# Side-chain preferences of a minibinder against an Alicyclobacillus thioredoxin family protein

The starting design is a 70-residue minibinder that lays two helices against a largely helical face of its target, a thioredoxin family protein from Alicyclobacillus.

Target sequence: MFKEISDTEVLEVAAQEKNVIVFFYTPLCGTCKLARRMLEIVAATLPGLVIYTCDANFARPLLEAFEVQSVPALAYLRDGELTSLQFAFHGVDDLYARIKQFFSASERAE

Starting design: SPPRAKMRILRVVIRATLATIRDFKAELRRAQRSGAPDAPARVAFFKSLIRHNEKVYPRFRRLYRRLARQ

The two are predicted to dock like this:
């Protein structure tokens, strides 16, 4: 499932949810559209996965704080903290494995 | 602790929001003085970005204060 949120909502969901994935994009970015299509395929194979989406044009202060230097980008947040950034969208299989790894690492840390 | 980490990020975001408003106001002034054919579109764009950042600035500050009370 994809849910569009604002920059303030990114910080709110990060405060409320243990594991958060945010996709930063801009509407006129061709590589962002390709990355979104790949993520849509991954989300179809992982029931209950929520990917938050955020328009980077309206999130400059947040992008600066997270050191997001380009779009498309995936930001992985755990317990309100940024754990990693991903700028490489090589294919569905790679994205699937990375996203599953993120949730599996959370289970081990408990 | 998670509250302390969130407060640190929020402090950075709050400062960055003020700097972002300042920078976009400078870009707005440049676009307003420009004779270029795209100047009206750039004016509208920077006005929307300034308005957004002015709207969210107090929301970031309220979130910071809420976490500080925990």
């Amino acid at each position: 499932m994809f849910k569009e949120i604002s920059d303030t909502e990114v910080l709110e969901v990060a405060a409320q949810e243990k594991n958060v994935i945010v996709f930063f994009y801009t509407p006129l970015c061709g590589t962002c559209k390709l990355a979104r299509r790949m993520l849509e395929i991954v989300a179809a194979t992982l029931p209950g996965l929520v990917i938050y989406t955020c328009d980077a044009n309206f999130a400059r202060p947040l992008l600066e704080a997270f050191e997001v230097q380009s779009v498309p980008a995936l930001a992985y947040l755990r317990d309100g903290e940024l754990t990693s950034l991903q700028f490489a969208f090589h294919g569905v299989d790679d994205l699937y494995a990375r996203i599953k790894q993120f949730f599996s690492a959370s289970e081990r840390a408990e | 602790s998670p509250p302390r980490a969130k407060m640190r990020i929020l402090r950075v975001v709050i400062r960055a929001t003020l700097a972002t408003i300042r920078d976009f106001k400078a870009e707005l002034r440049r676009a307003q003085r420009s004779g270029a054919p795209d100047a009206p579109a750039r004016v509208a764009f920077f006005k929307s970005l300034i308005r957004h950042n002015e709207k969210v600035y107090p929301r970031f500050r309220r979130l910071y204060r809420r976490l500080a009370r925990q």

On binder helix 1, Ala5 lies against target Glu81, and Lys6 against target Ala15 and Gly80. Binder Ile9, Leu10, Val12 and Val13 cover a hydrophobic patch formed by target Leu11, Leu62, Ala65 and Phe66. Further along, binder Ala16, Thr17 and Thr20 gather around target Pro61, and binder Phe24 meets target Arg60.

Helix 2 runs back alongside it. Its Leu49 rests on the target loop carrying Asn57 and Phe58, its His52 hydrogen-bonds to target Asp7 and the Phe58 backbone, and its Val56, Arg59, Phe60 and Leu63 follow the target helix bearing Asp7, Thr8 and Leu11.

All structures and binding effects described here come from computation, not experiment. Each mutant is made from the current lead, the best design up to that point, and is compared with it.

## Helix 1 and its acidic neighbours on the target

The Ala19Arg mutant is expected to be a stronger binder than the starting design, and it becomes the current lead. Alanine at this helix 1 position makes no lasting contact, whereas arginine reaches target Glu64 and forms a salt bridge. The long, positive side chain probably helps by engaging a charge at the edge of the site.

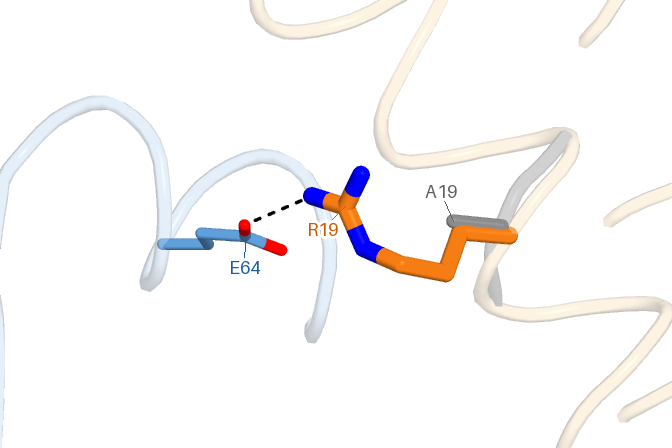
Ala19Arg beside target Glu64, with the old side chain in gray, the new one in orange and the target in blue. These views use one predicted model apiece and draw its polar contacts as dashes; only those that persist from model to model count as bonds in the text.

Pro2Arg is predicted to be tolerated, with no clear gain, and is not kept. At the start of helix 1, proline only grazes target Glu81, while arginine lies against target Asp79. A positive charge suits this acidic neighbourhood, but a contact at the tip of a helix may be too mobile to add much.

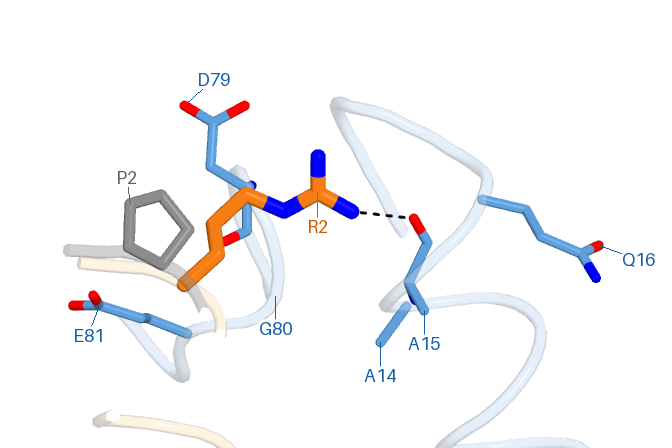
Pro2Arg with target Ala14, Ala15, Gln16, Asp79, Gly80 and Glu81.

With Val13Trp, the design is expected to be a much weaker binder, so valine stays. It sits in the middle of the helix 1 binding face, against target Leu62, and the tryptophan mutant cannot be placed on the target with confidence. The likely cause is that an indole ring needs more room than this closely packed position offers.

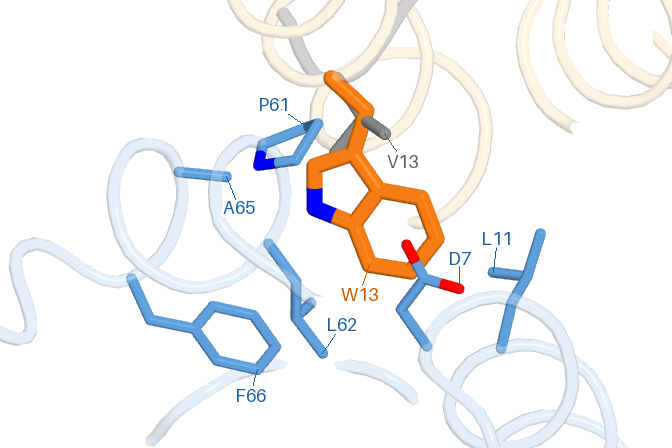
Val13Trp among target Asp7, Leu11, Pro61, Leu62, Ala65 and Phe66.

## The face shared by both helices

Together, Thr17Val and Leu49Trp are predicted to be severely damaging, and neither is retained. In the current lead, Thr17 on helix 1 touches target Pro61 and Leu49 on helix 2 covers target Asn57 and Phe58; the mutant has no reliable bound arrangement. Valine removes a hydroxyl with little change in size, while tryptophan could crowd the target loop, but their effects cannot be separated.

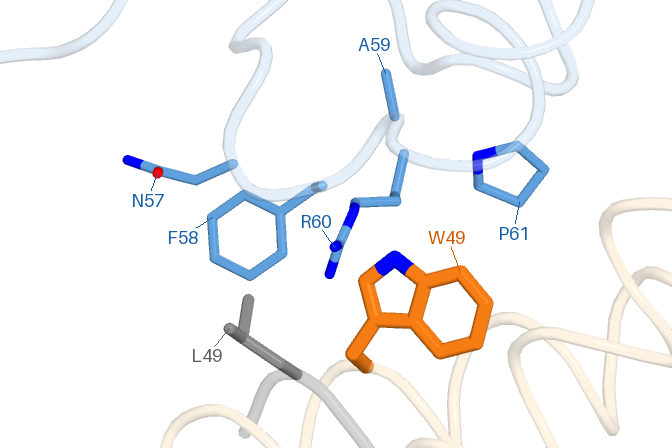
Leu49Trp with target Asn57, Phe58, Ala59, Arg60 and Pro61.

The mutant combining Lys6Glu and Leu63Pro is expected to be a far weaker binder and is set aside. Binder Lys6 ordinarily lies against target Ala15 and Gly80, and binder Leu63 against target Leu11, but the mutant's position is uncertain. Glutamate brings negative charge near target Asp79, and proline both removes a hydrophobic side chain and may distort helix 2. Either could be responsible.

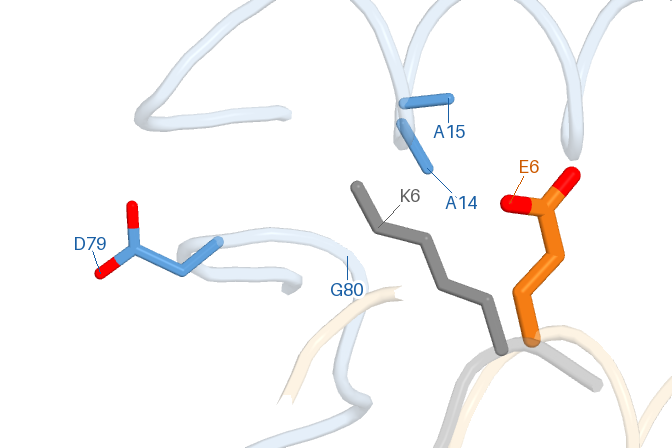
Lys6Glu near target Ala14, Ala15, Asp79 and Gly80.

Phe45Asn is predicted to be highly damaging, leaving the current lead unchanged. The helix 2 phenylalanine leans on target Asn57, and with asparagine in its place no convincing complex emerges. So modest a contact hardly explains so large a loss, although the ring may also support the binder's own fold in a way a small polar group cannot.

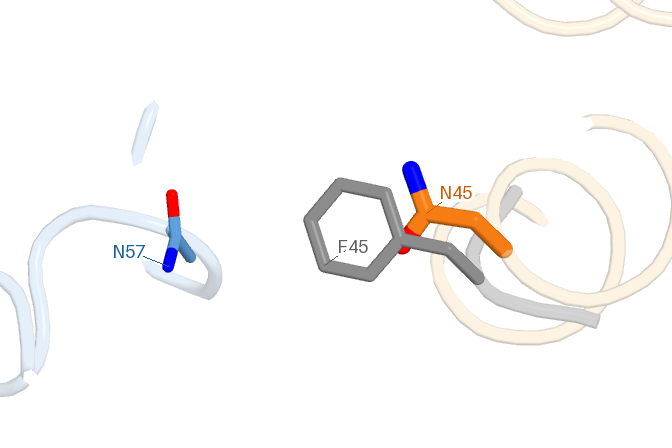
Phe45Asn next to target Asn57.

When Thr17Trp is paired with His52Met, the result is expected to be a much weaker binder, and both are dropped. The mutant has no well-defined place on the target. Tryptophan adds considerable bulk where binder Thr17 meets target Pro61, and methionine cannot reproduce the hydrogen bonds from binder His52 to target Asp7 and the Phe58 backbone. The pair does not reveal which change matters more.

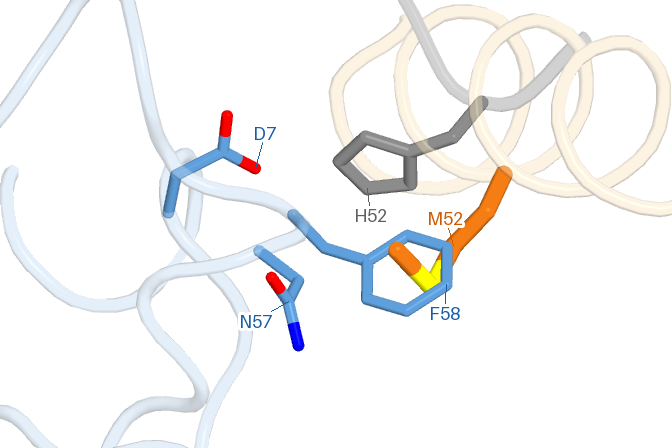
His52Met, with the mutant overlaid on the earlier design's pose, beside target Asp7, Asn57 and Phe58.

## The margins of the interface

The combination of Pro2Arg and Arg59Ala is predicted to be advantageous, and both substitutions enter the current lead. Binder Arg2 holds no steady contact here, where proline brushed target Glu81. On helix 2, Ala59 only skims the target Thr8 that arginine rested on, and binder Leu63 gains a contact with target Glu12. Since Pro2Arg alone is neutral, the smaller residue at 59 is the likelier contributor, perhaps by letting the helix settle, though the two may act jointly.

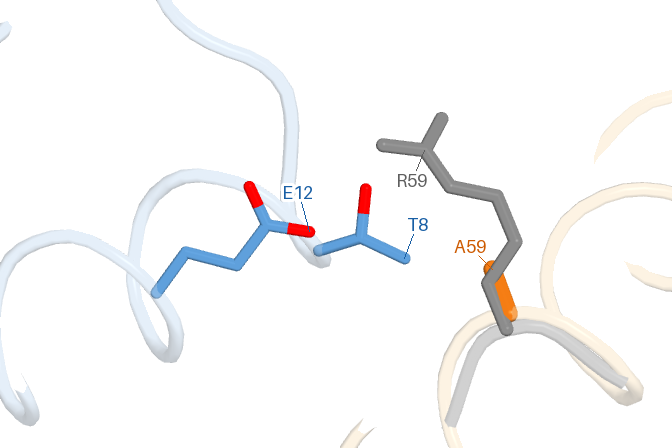
Arg59Ala with target Thr8 and Glu12.

Leu18Pro yields what is expected to be a stronger binder, and it is carried forward. Neither residue at this helix 1 position engages the target steadily, but other contacts shift. Binder Val13 exchanges target Leu11 for Pro61, binder Thr17 eases off that proline, and binder Lys6 loses a hydrogen bond to the backbone of target Ala15. Proline often bends a helix and may reseat this one, but the contacts do not explain the gain.

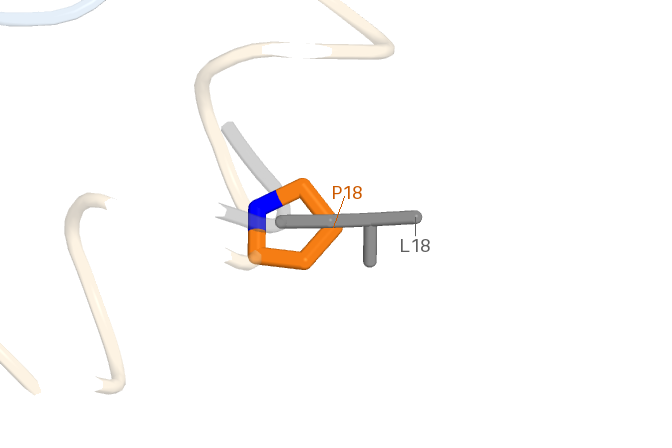
Leu18Pro, with no target residue near enough to be drawn.

## The polar contacts and the hydrophobic centre

His52Phe is predicted to be severely damaging, so histidine remains. The helix 2 histidine lies against target Phe58 while hydrogen-bonding to its backbone and to target Asp7. Phenylalanine keeps a flat ring but lacks the nitrogens for these bonds, and the mutant finds no dependable binding position. This single substitution suggests that the site needs histidine's polar chemistry, and that a ring alone is insufficient.

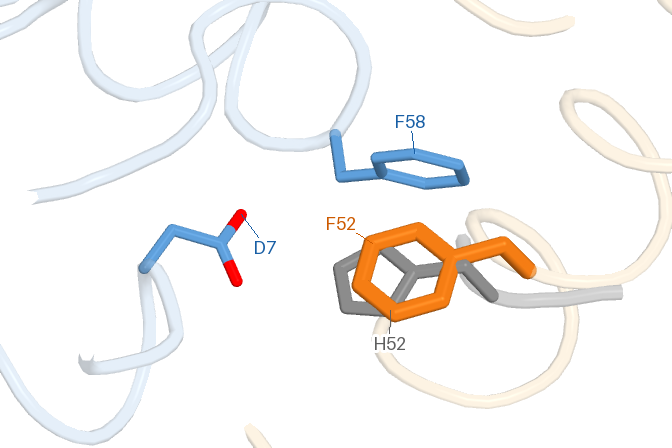
His52Phe beside target Asp7 and Phe58.

Leu10Met and Val13Ala, made together, are predicted to be tolerated but do not displace the current lead. On helix 1, methionine preserves leucine's contact with target Leu11, while alanine keeps target Pro61 and gives up Leu62. Binder Ala16 and Thr17 pick up target Glu64 and Pro61 respectively, and binder Val56 moves from target Thr8 to Asp7. The interface seems able to adjust to a smaller residue at 13, at least alongside Met10, more readily than to tryptophan.

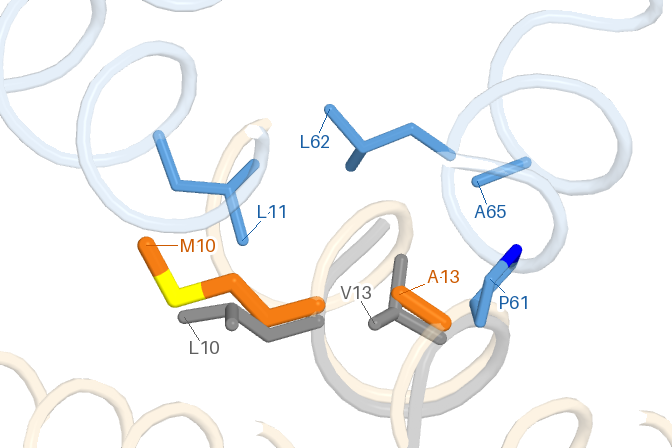
Val13Ala and Leu10Met with target Leu11, Pro61, Leu62 and Ala65.

The Arg19Ile mutant is expected to be a weaker binder and is not adopted. The salt bridge to target Glu64 disappears, and isoleucine makes no stable contact in its place. The lost charge pair may contribute, as may isoleucine's branching close to the backbone, which suits a helix less well than arginine's straight chain.

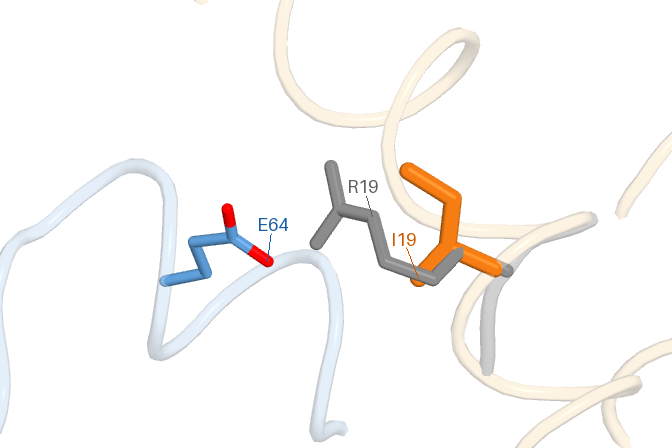
Arg19Ile opposite target Glu64.

## Along the target's first helix

Val56Ala is predicted to be advantageous and joins the current lead. Valine on helix 2 presses against target Thr8, whereas alanine only brushes target Asp7 and Thr8. Meanwhile, binder Ala59 settles on target Thr8, binder Leu63 meets target Glu12, and binder Lys6 recovers its hydrogen bond to the backbone of target Ala15. Less bulk here plausibly lets the neighbouring turns fit more closely.

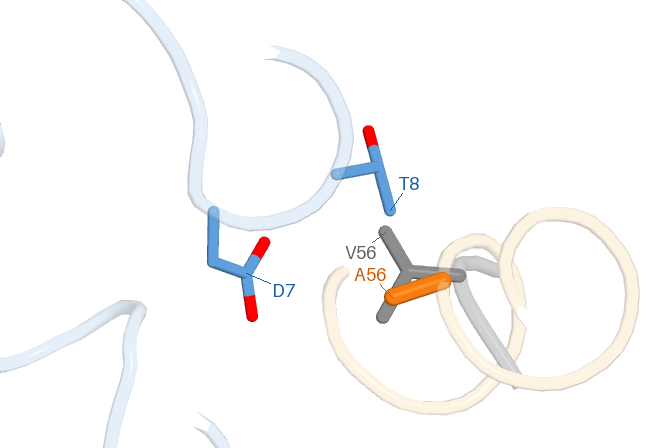
Val56Ala facing target Asp7 and Thr8.

With Lys6Val, the design is expected to be a stronger binder, and it takes over as the current lead. Valine gives up lysine's hydrogen bond to the backbone of target Ala15, but still touches Ala15 and Gly80 and adds target Leu11 and Ala14. A turn away on helix 1, binder Arg2 now lies along target Ala14 and Ala15 and hydrogen-bonds to the Gln16 backbone. A compact hydrophobic residue appears to suit this mostly nonpolar recess better than a charged one.

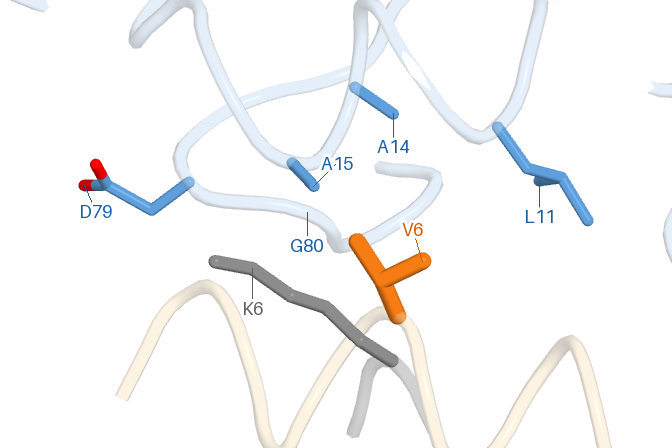
Lys6Val among target Leu11, Ala14, Ala15, Asp79 and Gly80.

## Around target Phe58, Pro61 and Glu64

Thr17Leu is predicted to be tolerated without benefit, and threonine is retained. By now the helix 1 threonine has only a glancing contact with target Pro61. Leucine meets that ring more fully, but binder Ala16 loses its own contact with it, so the changes may cancel.

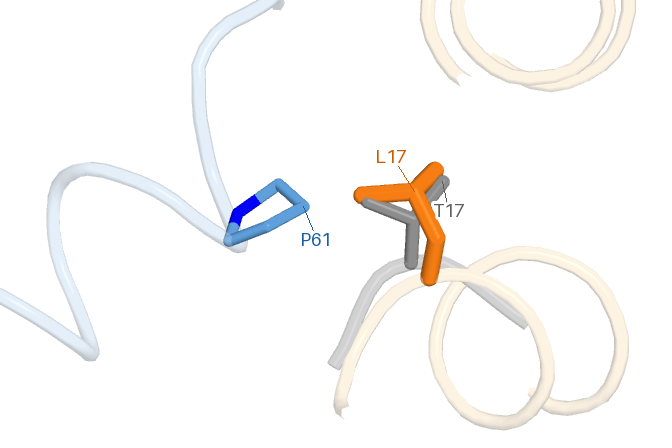
Thr17Leu next to target Pro61.

The Arg19Phe mutant is expected to bind about as well as the current lead, which keeps its arginine. Phenylalanine forfeits the salt bridge to target Glu64 and gains no persistent contact, so that bridge is evidently dispensable in this background. The contacts do not explain why phenylalanine fares better than isoleucine; a better fit to the helix or the intervening substitutions could be involved.

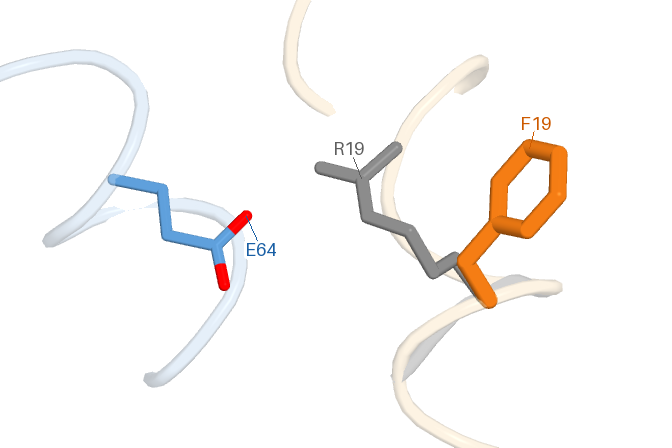
Arg19Phe opposite target Glu64.

Ser48Phe is predicted to be neutral and is not carried forward. Serine and phenylalanine at this helix 2 position both touch target Phe58. There appears to be room for the larger ring, but it finds no additional partner.

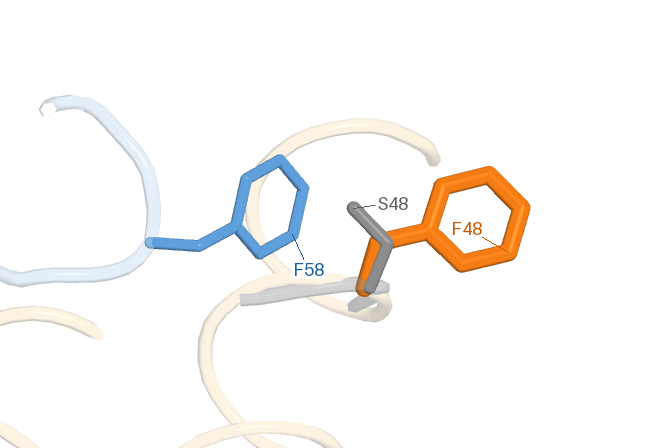
Ser48Phe beside target Phe58.

## What the target asks of a binder

The best design overall carries Pro2Arg, Lys6Val, Leu18Pro, Ala19Arg, Val56Ala and Arg59Ala. It is expected to be a far stronger binder than the starting design, and its interface is modelled with confidence.

Final design: SRPRAVMRILRVVIRATPRTIRDFKAELRRAQRSGAPDAPARVAFFKSLIRHNEKAYPAFRRLYRRLARQ

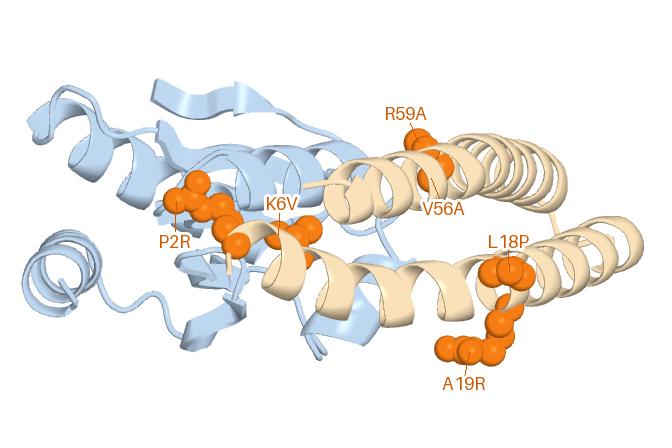
The whole final complex, with the target in pale blue, the binder in pale orange and the side chains that differ from the start as orange spheres.

The predictions favor a hydrophobic stripe of modest side chains on helix 1, where binder Val6, Ile9, Leu10, Val12, Val13 and Ala16 cover the target surface around Leu11, Ala15, Pro61, Leu62 and Phe66. Position 6 does best with a compact nonpolar residue, and position 13 with one that stays small. On helix 2, they favor keeping Phe45 and Leu49 against the target's Asn57–Phe58 loop, His52 for its hydrogen bonds to target Asp7 and the Phe58 backbone, and Phe60 and Leu63 over target Leu11. Of these helix 2 residues, only Phe45 and His52 are tested individually. Alanine is preferred opposite target Thr8, at binder position 56 and probably 59.

Around the rim, binder Arg2, Arg8 and Arg19 pair with target Asp79, Glu81 and Glu64 in the final model, although the charges tested seem secondary to a close fit. Proline at binder position 18 is favored for unclear reasons and may not transfer to another scaffold.

The predictions argue against tryptophan at binder position 13, isoleucine at 19, asparagine at 45 and a residue at 52 that lacks histidine's hydrogen bonds. Glutamate at 6, valine or tryptophan at 17, tryptophan at 49 and proline at 63 also warrant caution, though each appears only in a double mutant.